A histidine sits at the heart of this site on a glycerophosphodiester phosphodiesterase from Bacilli. A 68-residue minibinder meets it with the end of a helix and nearby loops, while the binder's first strand pairs with a strand of the target. All structures and binding effects here are computed, and none is measured.

Target: MNKKLIVGTGLAFTLLFSPFSQAFASEPTVGERKQVDNVAHRGATAYAPENTIAGFDLAVDMKADYIEIDVQRSKDGELVLIHDTTVNRTTDGTGKVGDLTFEQLRSLDAGSWKGEQFTGEQIPTFEEILDRYHGKVGILIELKAPELYPGIEEQVAEALKERNLDKPQNEKIIIQSFNFESMKKTNELLPKVPIGVLTSNRAHTT

Starting binder: MSIIIEIILNPPPSVEMATRKAEIIIRGKIRNGSDYTITLLDLEQDEETGFWYFEYEVTSDDEDAFDQ

This is the structural model for those sequences.
Amino acid sequence: MNKKLIVGTGLAFTLLFSPFSQAFASEPTVGERKQVDNVAHRGATAYAPENTIAGFDLAVDMKADYIEIDVQRSKDGELVLIHDTTVNRTTDGTGKVGDLTFEQLRSLDAGSWKGEQFTGEQIPTFEEILDRYHGKVGILIELKAPELYPGIEEQVAEALKERNLDKPQNEKIIIQSFNFESMKKTNELLPKVPIGVLTSNRAHTT
Amino acid sequence: MSIIIEIILNPPPSVEMATRKAEIIIRGKIRNGSDYTITLLDLEQDEETGFWYFEYEVTSDDEDAFDQ
Repeated sequence: MNKKLIVGTGLAFTLLFSPFSQAFASEPTVGERKQVDNVAHRGATAYAPENTIAGFDLAVDMKADYIEIDVQRSKDGELVLIHDTTVNRTTDGTGKVGDLTFEQLRSLDAGSWKGEQFTGEQIPTFEEILDRYHGKVGILIELKAPELYPGIEEQVAEALKERNLDKPQNEKIIIQSFNFESMKKTNELLPKVPIGVLTSNRAHTT
Repeated sequence: MSIIIEIILNPPPSVEMATRKAEIIIRGKIRNGSDYTITLLDLEQDEETGFWYFEYEVTSDDEDAFDQ
């Protein structure tokens, strides 16, 4: 009784490049769960560059229930997918997303930082993602730092309305942000689309 | 890691649908491949607005599991 052998299987998950949806999303521990949706955070990031068509295609092939995407805006008003407010970590370029034109953003290599086989992957547009994936997988949309981009809520709402994605039937669209005022405005523009505002704090242990 | 997450959610009217959407939102912030536990601590629906207010605890051995 002096040893408790716990065999960690976390390494096994990282070694399996094609294990279905489990390699893309964290599994909850044992508990009383009714239905668990698999969400590919920024796509299939274990295998492909984040926030790219390559990563989202793989997440869909691996049967994710939702892809999660991060929306920001170029200097000249194009809605693009990228997590950081700068391009430095996930592209071959430098600078703030909001300081670069769409032409400049589109010229960047968004894939080679993850692997040579992804060289030439581009920063996608929001509209490209909607057109490619609606009806194929749920889309969890995060408005990343929307306070930097006045009017982005109207642009997102227009893109959804133009595609009839602002209605509850048959479409799995959720919009989220940490920005309360942005989500309040988004709810007014898209009253039938689920919206969520998050806050987070580290918990006290008692 | 242990993080308290508060979610304000609209418009799913049923508790079952609202809870499912809230947990999708939480899972969308978890690093792929992290082990985690989601525990519902409290929920309330505002009768006038229909907004759902959720409080969850998310725990993980991965200190960087939750993307802010």

That histidine is target H41. Edits always name binder residues, and each variant is built from and compared with the reference, the best design so far.

## Variant 1: E6D+L43V+W52L

Binder E6, in the first strand, hydrogen-bonds to target T199 through both backbone and side chain. L43 and W52, in the second and third strands, make no lasting target contact. Is E6D+L43V+W52L likely to make the binder stickier?

Prediction: Yes, likely stickier, and this becomes the reference. D6 keeps only the backbone bond. Binder N10 gains a bond to target V193 and binder I25 meets target Q176, while binder P11 leaves target K192. Better seating may explain the gain, but no single edit can be credited.

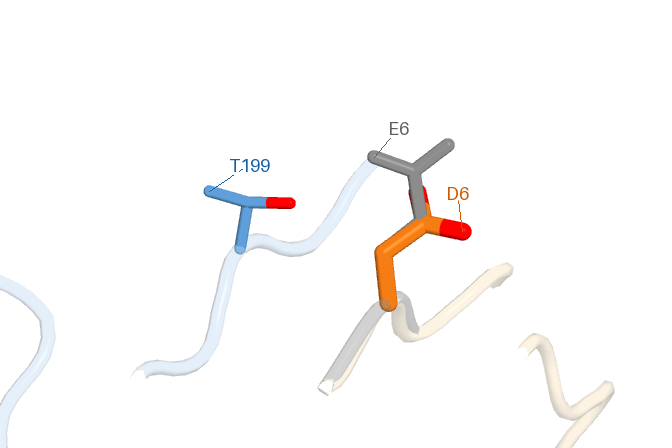
E6D beside target T199, with the old side chain gray, the new one orange and target residues blue. In every panel, a dashed line is a polar contact in that particular model; the discussion ignores those that don't recur across predictions.

## Variant 2: I3T+D6L+R27Q

In the first strand, I3 rests on target R202 and D6 pairs with target T199. Helix residue R27 lies against target V36 and V39. What does I3T+D6L+R27Q do to the strength of the complex?

Prediction: It weakens it. The binder shifts: T3 grazes target S200, L6 meets target G196 and L198, and Q27 retains only V39. Losing the backbone bond to T199 may contribute, though the edits are not separated.

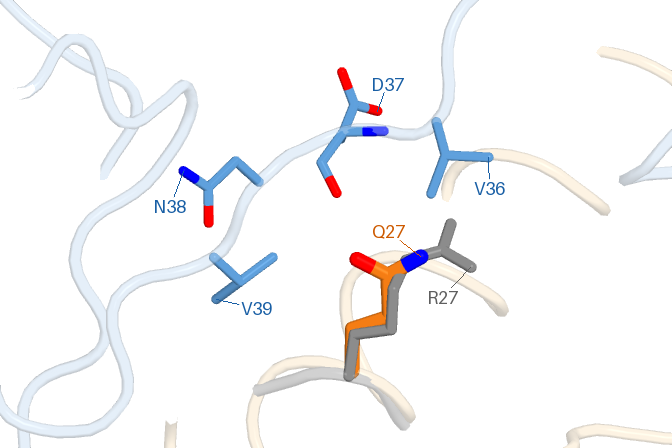
R27Q near target V36, D37 and V39, with the old binder overlaid on the new pose.

## Variant 3: I3V

Strand residue I3 leans on target R202. With I3V, would the binder hold on more firmly?

Prediction: No, about as firmly as before. V3 only brushes target S200, suggesting that the R202 contact adds little.

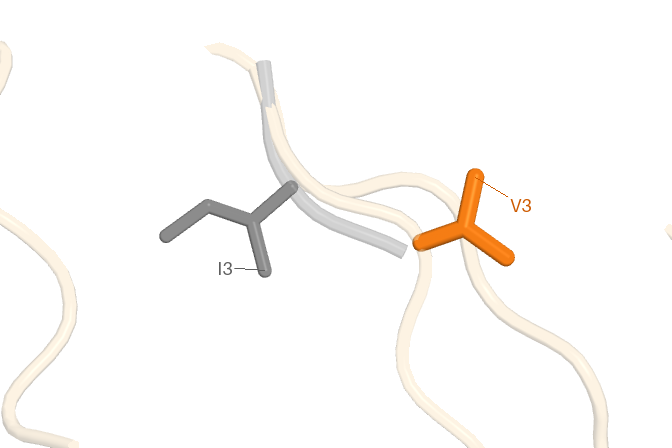
I3V, with the old binder overlaid on the new pose and no target residue near enough to draw.

## Variant 4: P12Q

P12, in the loop after the first strand, has no regular target partner. Does P12Q weaken the interaction?

Prediction: No, the interaction tightens, and P12Q joins the reference. The binder shifts, and Q12 settles against target P194. Both this contact and a loop freed from proline's rigid ring could help.

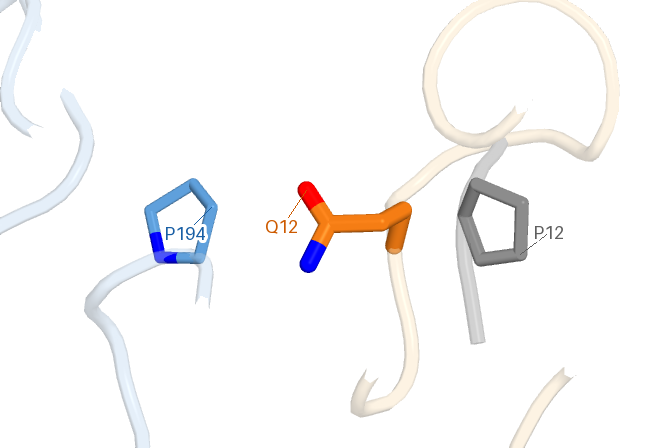
P12Q beside target P194.

## Variant 5: L40S

L40, in the second strand, makes no sustained target contact. Can the L40S variant out-bind the reference?

Prediction: No, it ties. The small, polar serine finds no partner either, which probably explains the tie.

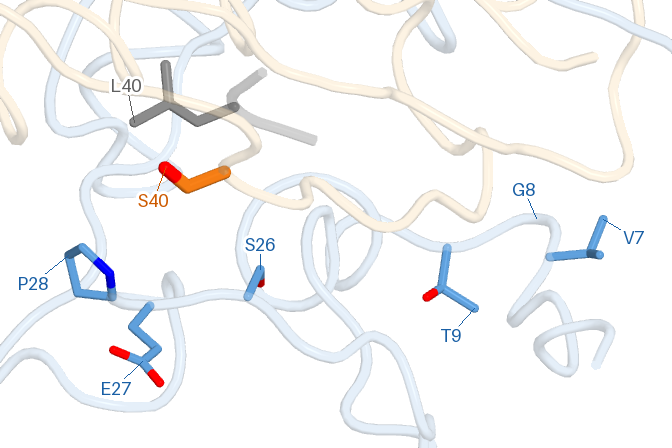
L40S with target V7, G8, T9, S26, E27 and P28.

## Variant 6: R20Q

Helix residue R20 forms a salt bridge with target D37. How does R20Q affect complex formation?

Prediction: Complex formation is unaffected. Neutral Q20 loses the bridge, and the binder shifts. The charge pair may be worth little, as is common when water competes for both partners.

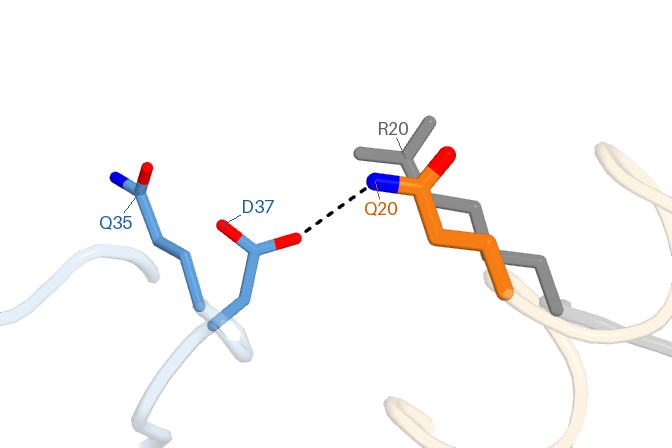
R20Q with target Q35 and D37.

## Variant 7: E23Q

E23 sits in the helix without a stable target contact. Is E23Q likely to make the binder stickier?

Prediction: No, likely unchanged. Q23 is also unengaged, and binder I25 loses touch with target Q176. Neither that contact nor the negative charge seems essential.

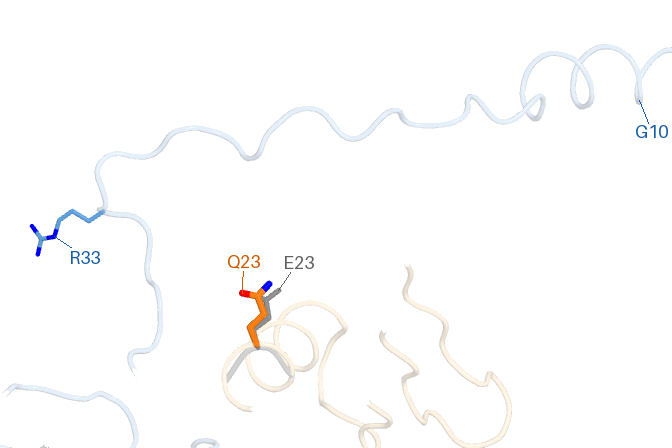
E23Q with target G10 and R33.

## Variant 8: R27D+I30D+E44Y

Helix residue R27 covers target V36 and V39, and the backbone of loop residue I30 bonds to target H41. E44, in the second strand, has no lasting target partner. What does R27D+I30D+E44Y do to the strength of the complex?

Prediction: It weakens it greatly. The binder can no longer be placed reliably, so new contacts are unknown. Aspartate may cover the valines poorly and repel target D37, but any of the edits could be responsible.

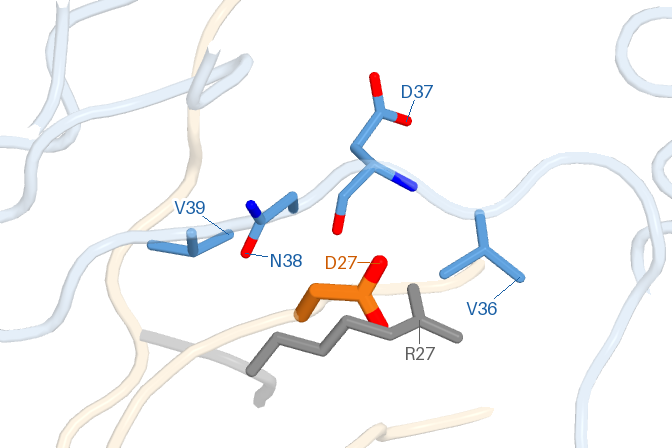
R27D overlaid on the reference pose, near target V36, D37 and V39.

## Variant 9: E44D+F51Y+Q68M

Second-strand E44 is unengaged, and third-strand F51 grazes target N187. Terminal Q68 rests on target F178 and bonds to target S200, while its backbone bonds to target H83 and K144. With E44D+F51Y+Q68M, would the binder hold on more firmly?

Prediction: No, about as firmly as before. Y51 gains a hydrogen bond to N187, M68 loses only the one to S200, and D44 stays unengaged. The changes may cancel, or each may matter little.

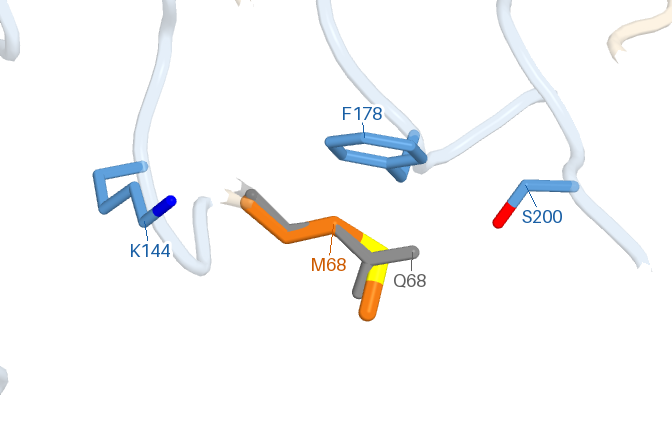
Q68M with target K144, F178 and S200.

## Variant 10: T37I

T37, in the second strand, has no persistent target contact. Does T37I weaken the interaction?

Prediction: No, the interaction is essentially unaffected. I37 makes none either, so its added hydrophobic surface apparently goes unused.

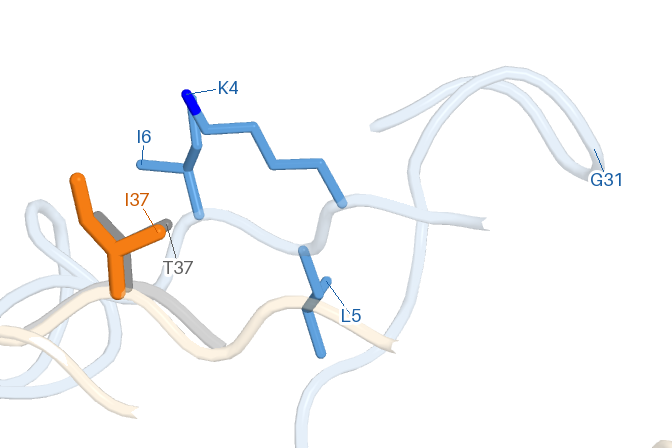
T37I with target K4, L5, I6 and G31.

## Variant 11: E16N+E23R+N32D

Helix residues E16 and E23 lack regular target partners. Loop residue N32 lies against target H41, bonding to the target's T45 and its backbone at H41 and G43. Can E16N+E23R+N32D out-bind the reference?

Prediction: No, it falls far short, and no dependable binding arrangement emerges. Unlike asparagine, aspartate's charged side chain cannot donate hydrogen bonds, which makes N32D the likeliest cause, though the helix edits may contribute.

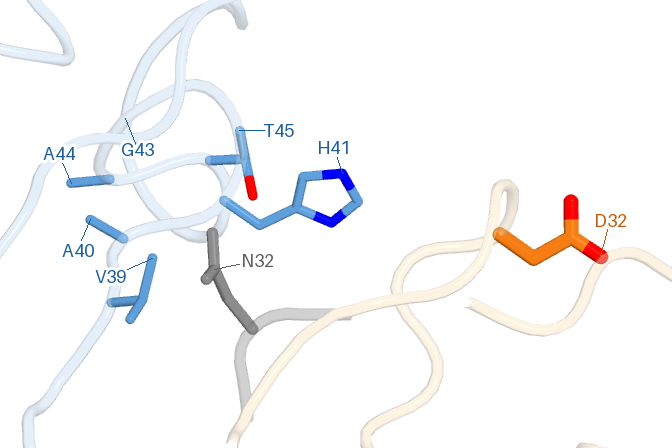
N32D overlaid on the reference pose, near target H41, G43 and T45.

## Variant 12: G28H

G28, near the helix's end, bonds to target H41 through its backbone. How does G28H affect complex formation?

Prediction: Complex formation is strongly disfavoured. H28 keeps that bond, adds one to target Q176, and presses on target V39, H41, E68 and L140. But the binder shifts: although its strands gain contacts, I30 and N32 lose their bonds to target H41, and R27 leaves target V39. The ring probably pries the binder from a spot where glycine fits closely.

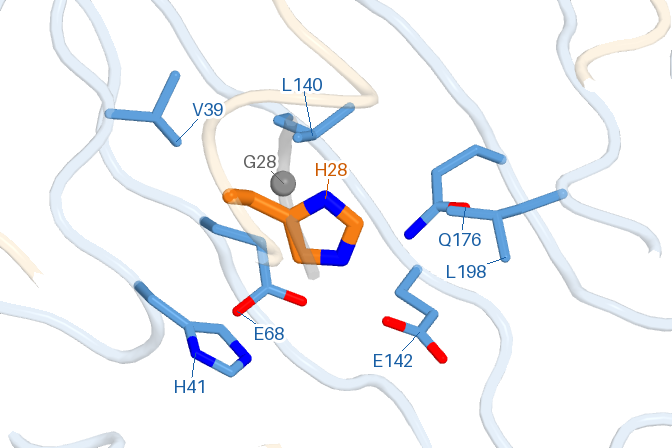
G28H among target V39, H41, E68, L140 and Q176.

## Variant 13: I4N

First-strand I4 pairs backbone to backbone with target N201. Is I4N likely to make the binder stickier?

Prediction: No, likely unchanged. N4 keeps the bond, which appears indifferent to this side-chain swap.

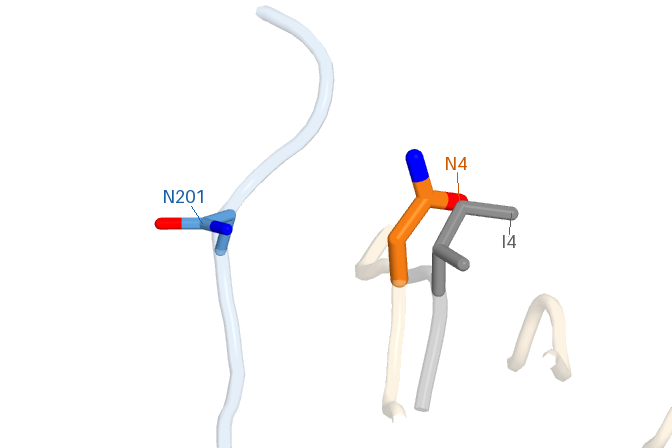
I4N beside target N201.

## Variant 14: N10S

Loop residue N10 bonds to target N187 and the target backbone at V193 and I195, and touches target P194 and I195. What does N10S do to the strength of the complex?

Prediction: Nothing notable. The shorter S10 keeps only the bonds and packing with I195, which may be anchor enough.

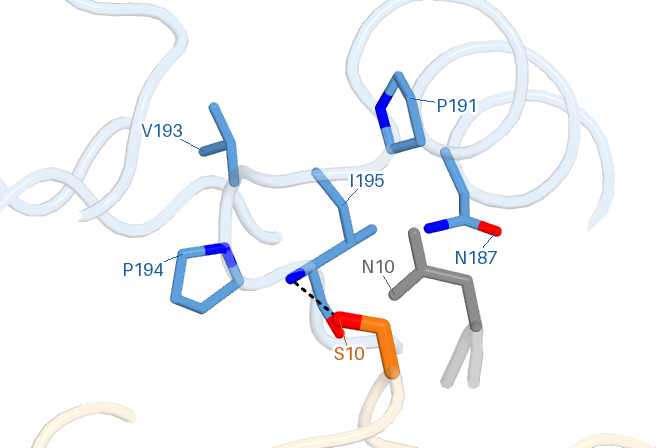
N10S with target N187, V193, P194 and I195.

## Variant 15: I3V+I4E+I8V

In the reference's first strand, I3 touches target N201 and I4 pairs with it. I8 pairs with target V197 and rests on target F180. With I3V+I4E+I8V, would the binder hold on more firmly?

Prediction: No, about as firmly as before. V3 meets target R202 and V8 loses F180, but both backbone bonds survive. Pairing seems to matter more here than side-chain identity.

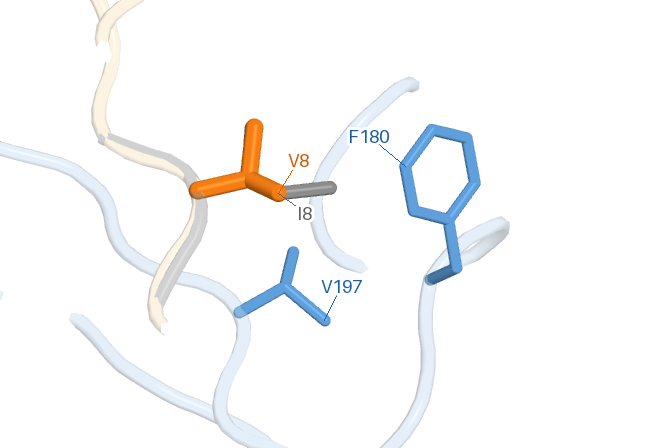
I8V with target F180 and V197.

## Variant 16: L9V

First-strand L9 skims target I195 and G196. Does L9V weaken the interaction?

Prediction: No, the interaction is essentially unaffected. V9 still brushes I195, and there is probably little packing to lose.

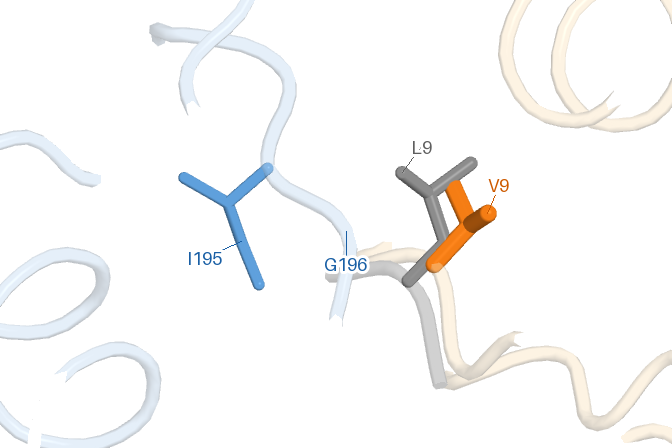
L9V with target I195 and G196.

## What the target wants

The best design carries E6D+P12Q+L43V+W52L and is predicted to bind far better than the start.

Final binder: MSIIIDIILNPQPSVEMATRKAEIIIRGKIRNGSDYTITLLDVEQDEETGFLYFEYEVTSDDEDAFDQ

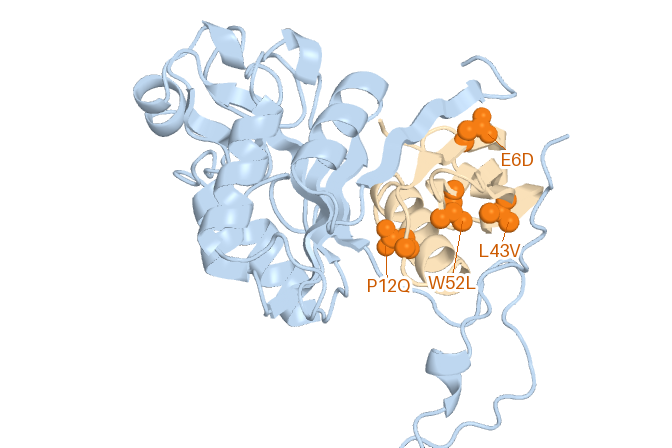
The final complex, with the target pale blue, the binder pale orange and side chains that differ from the start as orange spheres.

The predictions favour a close fit around target H41, with glycine at binder position 28, a backbone bond from position 30 and, probably, a hydrogen-bond donor such as asparagine at 32. They also favour backbone pairing from binder positions 2, 4, 6, 8 and 10 to target A203, N201, T199, V197 and I195. Several side chains along this stretch can vary, and just beyond it glutamine does better than proline at 12.

In the model, the binder's hydrophobic I24 and I25 cover target I174, and its aromatic F66 meets target F178. Binder K29 and D67 form salt bridges with target E142 and R42, respectively. These positions are never edited, so their value is inferred from contacts alone.

The predictions argue against bulk at binder position 28, even when it adds contacts. Less certainly, since the edits come in groups, they argue against aspartate at 27, 30 or 32 and against changes that break the strand pairing at 6.